Interviewer: The target is a DUF1257 domain-containing protein from an unclassified Nostoc, possibly just one domain of it: MSHFSQIAVKFKDQSCLVEALQRLGFYPQIHHKPVNLYGYQGDKREQVAHIVVPRNQISYDSNDLGFYWNGFEYECLISEFDQRWGQAARDKGLGSQFVPKLQEQY

The starting binder is a nanobody, numbered sequentially along its chain: QVQLVESGGGLVQPGGSLRLSCAASGITFSKYAAGWYRQAPGKQRELVARSLTDGSTFYADSVKGRFTISRDNDKSTVYLQMNSLKPEDTAVYYCNIGSYDYDTGEFYESWGQGTQVTVSS

Modelled complex:
């Protein structure tokens, strides 16, 4: 089962993060209360996030992409498989350059 | 049902200009984000420019100041004006449209077939 990696991304402004995701071609959902992320089988995972890119925007064999507000900053929750080996997710931009490019657009 | 018709690619000298067009049919175009991506041989496809439904636009750093995206919702068309072209801009350029229905969770995305842009001295 693909695990979520939690990556410190130093994002503090919701609007800036949402706009950066939109610039990269994603359509993030914004939730006032955190919602559960979904895994590649359509299964509800324990991880929660306030900003979610649903997996159907990435690949149907991907996990959701999430950003959780921890009280000080957002933490990125991203599929370990998508980042390293998932070809469809990497073609959508979730490879090793995702976080650097997101930071550039932030 | 949705069709994207791209035009405007070709061969041009460095410093030249081209204007790409992508006409969409079968959709309510004003509901869709539209944009241009490009892929050079041996490289991953990259974002060039996007035009969002709220009128905002985004550009890759490598094309800022040289390329301009615009849209005409009445003609269901998105344009990419490419000025001061460089050999590094050589690629197949793809039109993209996308929308996400926040109420239903439905995502739709469509790609054009691509148009070749070649910048050669």
């Amino acid at each position: 089962m693909s695990h979520f990696s939690q990556i410190a991304v130093k994002f503090k402004d919701q609007s800036c993060l949402v706009e950066a995701l939109q610039r990269l071609g994603f359509y993030p959902q914004i939730h006032h209360k955190p919602v559960n992320l979904y895994g590649y089988q359509g299964d509800k995972r324990e991880q929660v996030a306030h900003i979610v890119v649903p997996r159907n925007q990435i690949s149907y064999d991907s996990n959701d992409l999430g950003f959780y507000w921890n009280g000080f900053e957002y933490e990125c929750l991203i599929s370990e498989f998508d980042q390293r080996w998932g070809q469809a997710a990497r073609d959508k931009g979730l490879g090793s350059q995702f976080v650097p490019k997101l930071q550039e657009q932030y | 049902q949705v069709q994207l018709v791209e035009s405007g690619g070709g061969l041009v000298q460095p410093g030249g200009s081209l204007r790409l067009s992508c006409a969409a049919s079968g959709i309510t175009f004003s509901k869709y984000a539209a944009g241009w991506y490009r892929q050079a041989p041996g490289k991953q496809r990259e974002l060039v420019a996007r035009s969002l439904t709220d009128g905002s636009t985004f550009y890759a750093d490598s094309v800022k100041g040289r390329f301009t995206i615009s849209r005409d919702n009445d003609k269901s068309t998105v344009y990419l004006q490419m000025n001061s072209l460089k050999p590094e801009d050589t690629a197949v350029y793809y039109c993209n449209i996308g929308s996400y229905d926040y109420d239903t969770g439905e995502f739709y995305e469509s790609w054009g077939q691509g148009t070749q842009v070649t910048v050669s001295s």

Where do they meet?

Designer: Around the target's loop residues G25 and Y27, with Q29 on a strand and helical residues including Q22, R23, N56, Q57 and K92. The binder mainly uses CDR2 and CDR3. Every structure and outcome here is a computer prediction, not a measurement.

Interviewer: We begin with binder mutations F58->S/F107->L. What do those phenylalanines touch?

Designer: F58 in CDR2 rests against target Q22 and R23, and F107 in CDR3 against target Y27, N56 and Q57. Predicted affinity falls sharply, and no reliable pose emerges. Losing aromatic surface probably hurts, but either mutation could be responsible.

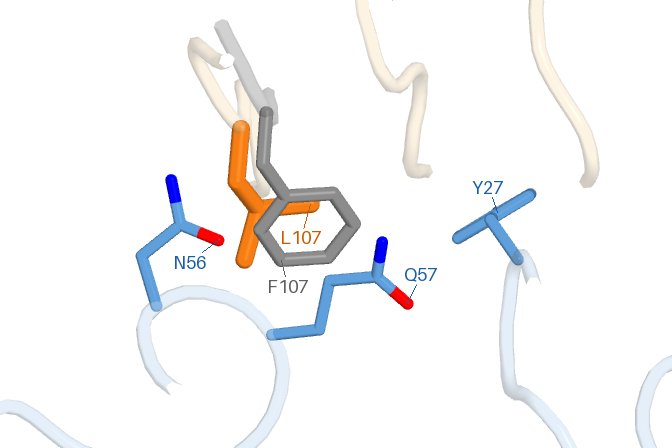
F107->L beside target Y27, N56 and Q57, with the old side chain gray, the new one orange and the target blue. These views use one predicted model apiece and draw its polar contacts as dashes; a bond that most other predictions lack is treated as absent in the text.

Interviewer: What about E109->A, in CDR3?

Designer: E109 forms a salt bridge with target K92. The variant ranks far worse, with no dependable placement. Alanine cannot pair with lysine, so that charge pair likely helps anchor the loop.

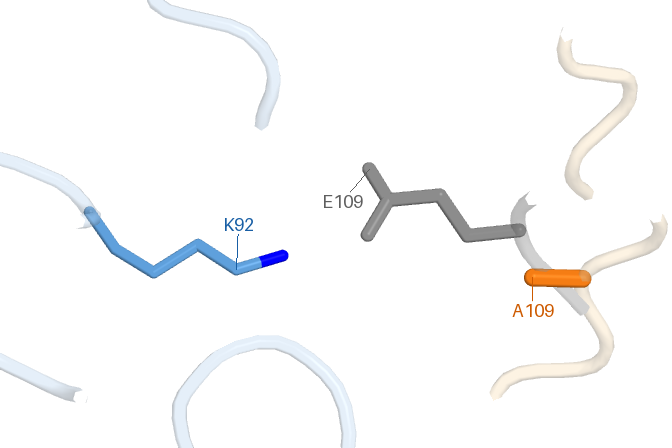
E109->A with target K92.

Interviewer: And S99->P, in the same loop?

Designer: S99 only grazes target Y27. Proline is predicted to diminish binding greatly, leaving the pose uncertain. So slight a contact doesn't explain that; proline may distort the backbone between the binder's contacting residues G98 and Y100.

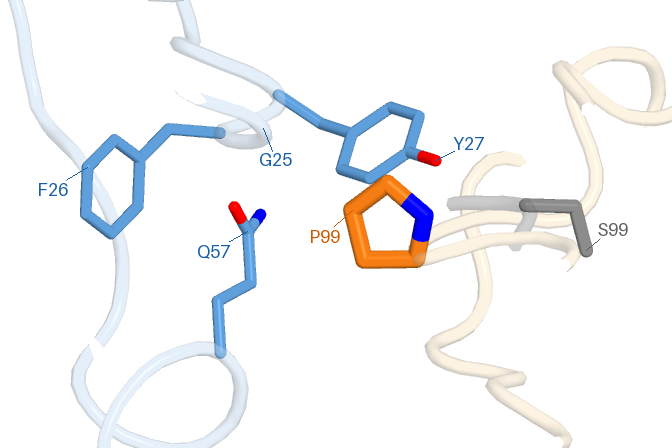
S99->P overlaid on the earlier pose, near target G25, F26, Y27 and Q57.

Interviewer: How does S56->D in CDR2 fare?

Designer: S56 has no consistent partner on the target. Predicted affinity rises, making this the current lead. D56 lies against target R23 and forms a salt bridge with it, plausibly supplying a missing countercharge. Binder L52 also gains contact with R23, while framework Q44 and R45 reach target R90 and D91, respectively.

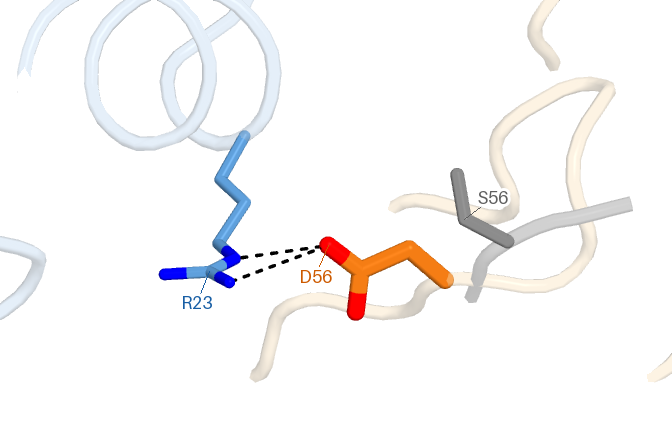
S56->D with target R23.

Interviewer: Next is R50->S/S99->Y.

Designer: R50 in CDR2 hydrogen-bonds to the target's Q22 and R23 backbone and to Y27, and lies against G25. S99 still just brushes Y27. The pair ranks much worse and has no credible pose. Serine is probably too short for arginine's bonds, though tyrosine might also crowd the loop.

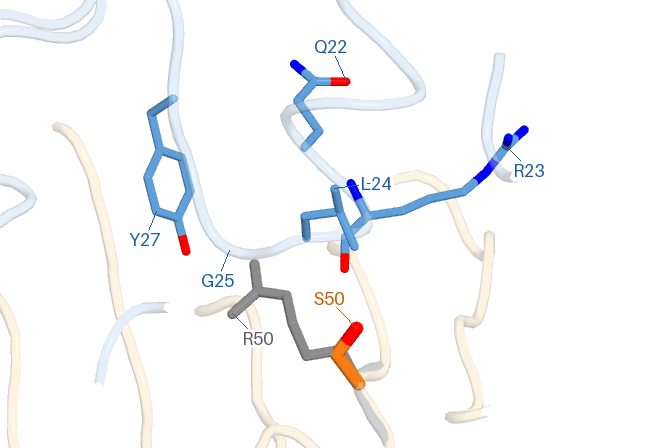
R50->S overlaid on the earlier pose, near target Q22, R23, L24, G25 and Y27.

Interviewer: What happens with F58->Y/Y102->G?

Designer: In the current lead, F58 sits against target R23, L24 and Q105, and Y102 in CDR3 against target Y27. Predicted affinity increases, and both mutations carry forward. Y58 keeps the same partners, while G102 has no steady one. Binder Y100 loses target Q57, and binder G105 loses its backbone hydrogen bond to target N56. These contacts don't explain the gain, and this round can't assign it to either mutation.

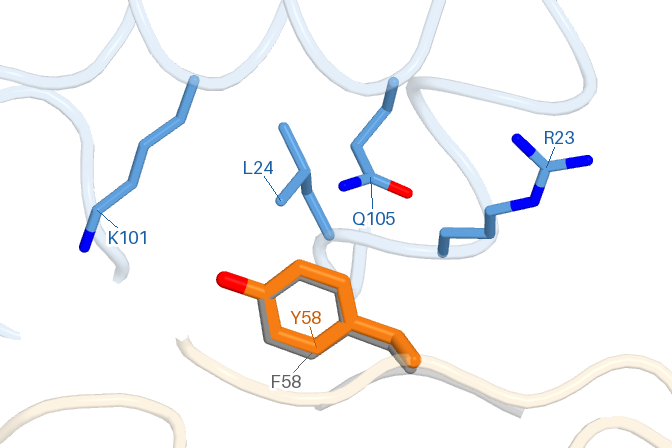
F58->Y with target R23, L24, K101 and Q105.

Interviewer: Then Y58->L, on its own?

Designer: Y58 covers that same target patch of R23, L24 and Q105. Predicted affinity drops steeply, and the binder cannot be placed with confidence. Leucine is hydrophobic too, so the patch seems to need more, perhaps a broad, flat ring.

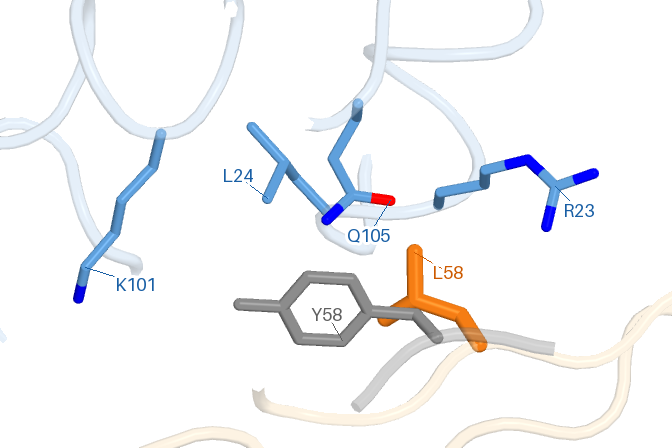
Y58->L with target R23, L24, K101 and Q105.

Interviewer: How about L52->N, also in CDR2?

Designer: L52 nestles against target Q22 and R23. This ranks far worse, and N52 hardly reaches either. Long polar side chains have nonpolar stems, which leucine probably covers better than asparagine can.

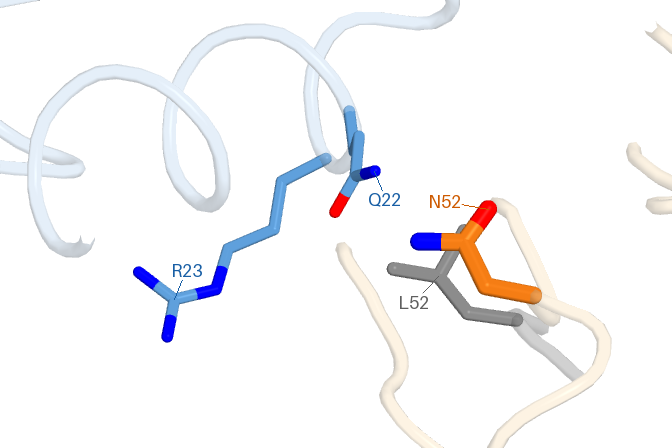
L52->N with target Q22 and R23.

Interviewer: What does F107->Y do?

Designer: F107 now leans on target Y27 and Q57. Tyrosine is predicted to diminish binding severely, with no trustworthy pose. It adds only a hydroxyl, which may lack room or a hydrogen-bond partner here.

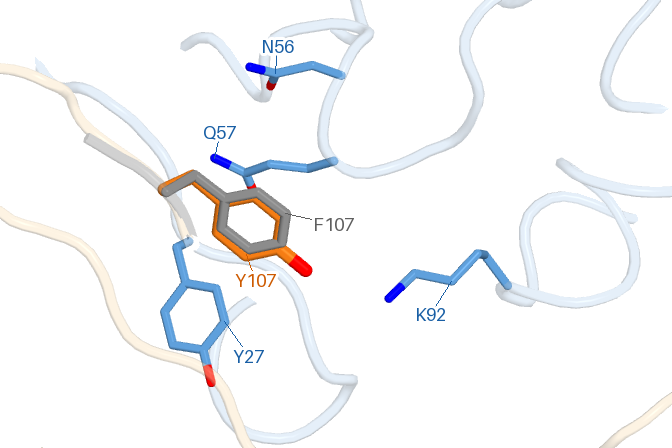
F107->Y with target Y27, N56, Q57 and K92.

Interviewer: And the pair Y58->F/Y100->L?

Designer: Y58 contacts target R23, L24 and Q105. Y100 in CDR3 lies against target Y27 and Q29, hydrogen-bonding to the latter. Predicted affinity decreases greatly, and the pose is unresolved. Earlier designs bind with F58 in the predictions, so I suspect the loss of Y100's ring and hydroxyl, but that isn't isolated.

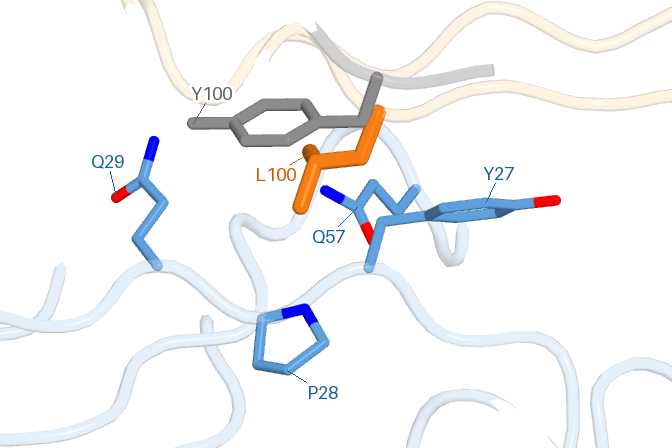
Y100->L overlaid on the earlier pose, near target Y27, P28, Q29 and Q57.

Interviewer: Where does G98->N in CDR3 take us?

Designer: G98 hydrogen-bonds to target Y27 through its backbone. Asparagine is predicted to boost binding and joins the current lead. N98 both hydrogen-bonds to Y27 and presses against it, so a small polar side chain likely fills space that glycine leaves empty. Binder R50 also registers a bond to the target's R23 backbone, while binder Y100 loses its packing on target Q29.

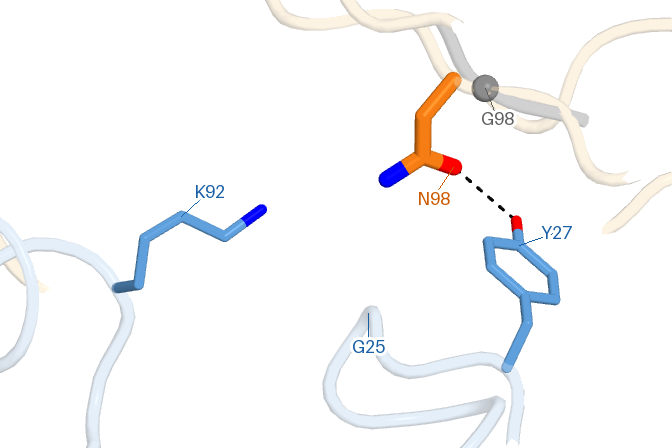
G98->N with target G25, Y27 and K92.

Interviewer: What about G105->N, further along CDR3?

Designer: G105 now has no stable target contact. Predicted affinity is about level, so the current lead stays. N105 touches target P54 and makes a backbone hydrogen bond to target N56. Binder Q44, Y100 and F107 gain contacts with target D91, Q57 and N56, respectively. More contacts evidently need not improve a prediction.

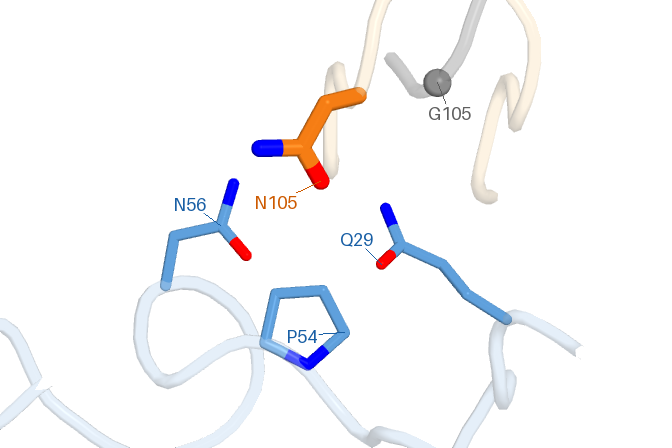
G105->N with target Q29, P54 and N56.

Interviewer: And G102->Y, restoring the starting residue?

Designer: G102 lacks a regular target partner. The variant ranks about the same, and glycine stays. Y102 meets target Y27 again, binder Y100 regains target Q57, and binder G105 and F107 regain target N56. These contacts look dispensable. That suggests F58->Y drove the earlier paired gain, although N98 has since changed the background.

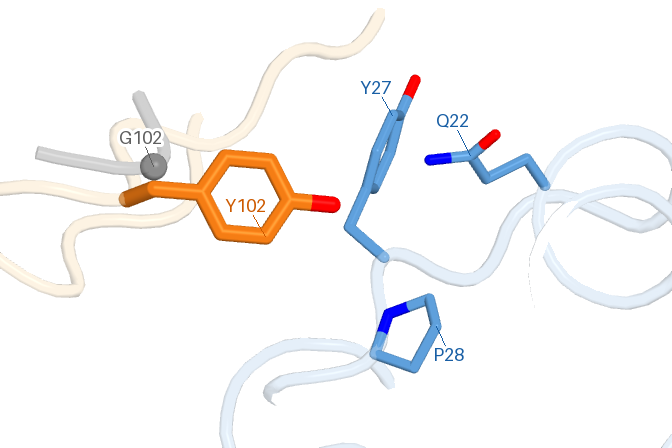
G102->Y with target Q22, Y27 and P28.

Interviewer: What comes of A33->Q/Y58->N?

Designer: A33 in CDR1 skims target Y27, and Y58 rests on target R23, L24 and Q105. Predicted affinity falls a long way, without a convincing pose. Removing the ring could be enough, as with leucine, so glutamine's own effect is unknown.

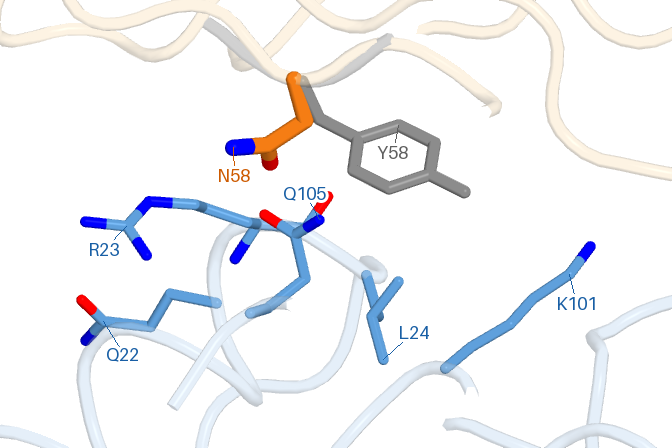
Y58->N overlaid on the earlier pose, near target Q22, R23, L24, K101 and Q105.

Interviewer: How does R50->L do?

Designer: R50 bonds to the target's Q22 and R23 backbone and Y27, and lies over G25. Leucine ranks far worse. The binder adopts another pose, with L50 against target W85. A nonpolar side chain cannot make arginine's hydrogen bonds, which probably set the original orientation.

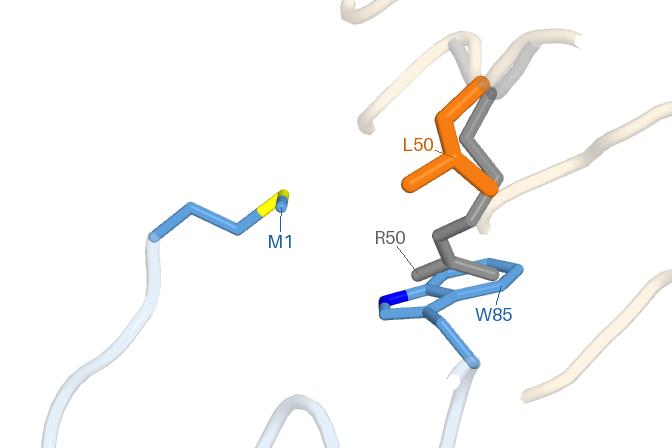
R50->L with the two binders superimposed, near target M1 and W85.

Interviewer: And R50->Q?

Designer: It replaces the same arginine, with its network from target Q22 to Y27. Predicted affinity decreases markedly. The pose changes here too, and Q50 hydrogen-bonds to the backbone of target P28 and I30. Polarity alone seems insufficient; arginine's reach and multiple donors likely matter.

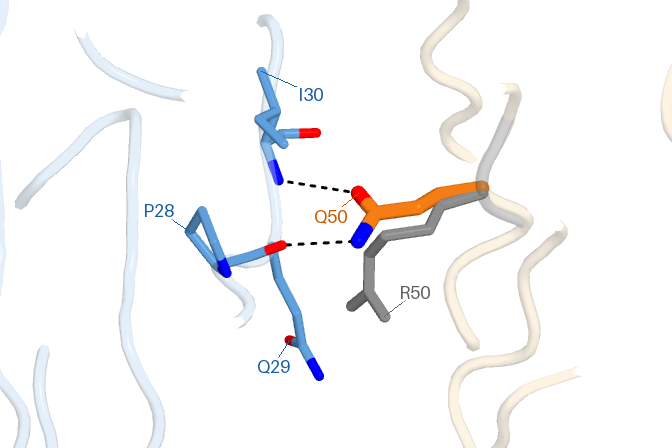
R50->Q with the two binders superimposed, near target P28, Q29 and I30.

Interviewer: What about F107->G?

Designer: F107 sits against target Y27 and Q57. Glycine is predicted to diminish binding drastically, and no firm pose appears. It removes the packing and may loosen the loop. Taken with tyrosine's result, this suggests a close fit for phenylalanine.

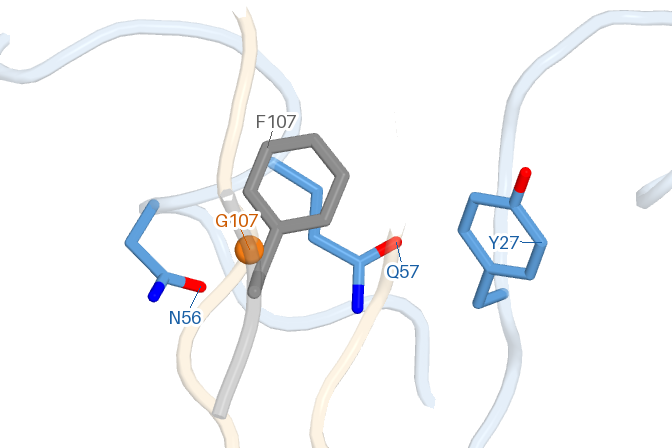
F107->G overlaid on the earlier pose, near target Y27, N56 and Q57.

Interviewer: And R50->D/Y58->F?

Designer: R50 holds its target network of Q22, R23, G25 and Y27, while Y58 meets target R23, L24 and Q105. The pair ranks much worse, with its placement in doubt. Short, acidic aspartate cannot donate to backbone carbonyls, which likely explains much of the loss, though Y58->F may contribute.

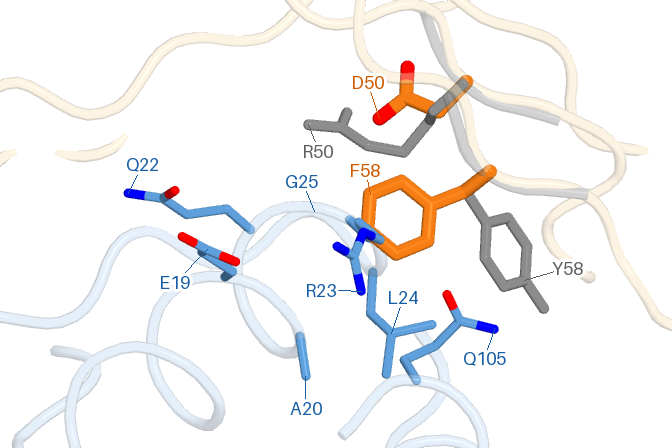
R50->D/Y58->F overlaid on the earlier pose, near target Q22, R23, L24, G25 and Q105.

Interviewer: Which design is best overall?

Designer: The one carrying S56->D/F58->Y/G98->N/Y102->G. It ranks far better than the start and has a confidently predicted interface: QVQLVESGGGLVQPGGSLRLSCAASGITFSKYAAGWYRQAPGKQRELVARSLTDGDTYYADSVKGRFTISRDNDKSTVYLQMNSLKPEDTAVYYCNINSYDGDTGEFYESWGQGTQVTVSS

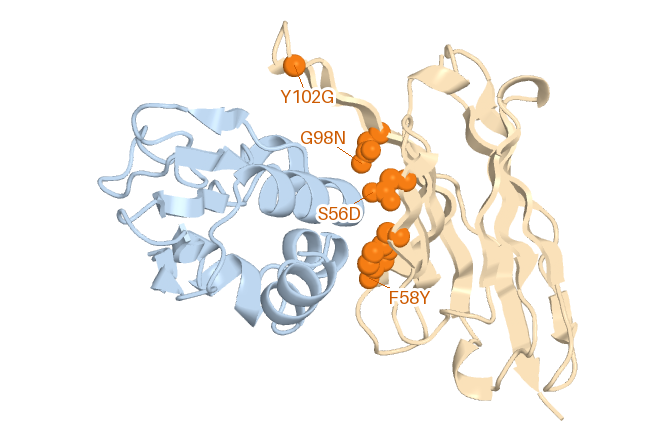
The whole final complex, with the target pale blue, the binder pale orange and side chains that differ from the start as orange spheres.

Interviewer: So what does this target want from a binder?

Designer: The predictions favor enclosing target Y27 with binder N98, Y100 and F107: a small polar hydrogen-bonder, a tyrosine that also bonds to target Q29, and a ring without a hydroxyl. They favor arginine at binder 50 for bonding to the target backbone and Y27. Around target R23, they favor nonpolar L52, acidic D56 and aromatic Y58 on the binder, and opposite target K92, acidic E109. Binder framework residues Q44, R45 and L47 add contacts but are never varied, nor is D61, which sits near the like-charged target E104.

Binder positions 102 and 105 tolerate the swaps tried, with no predicted benefit from extra contacts. The predictions argue against replacing R50 or F107, removing the ring at 58 or the charge at 109, making 52 polar, or putting proline at 99.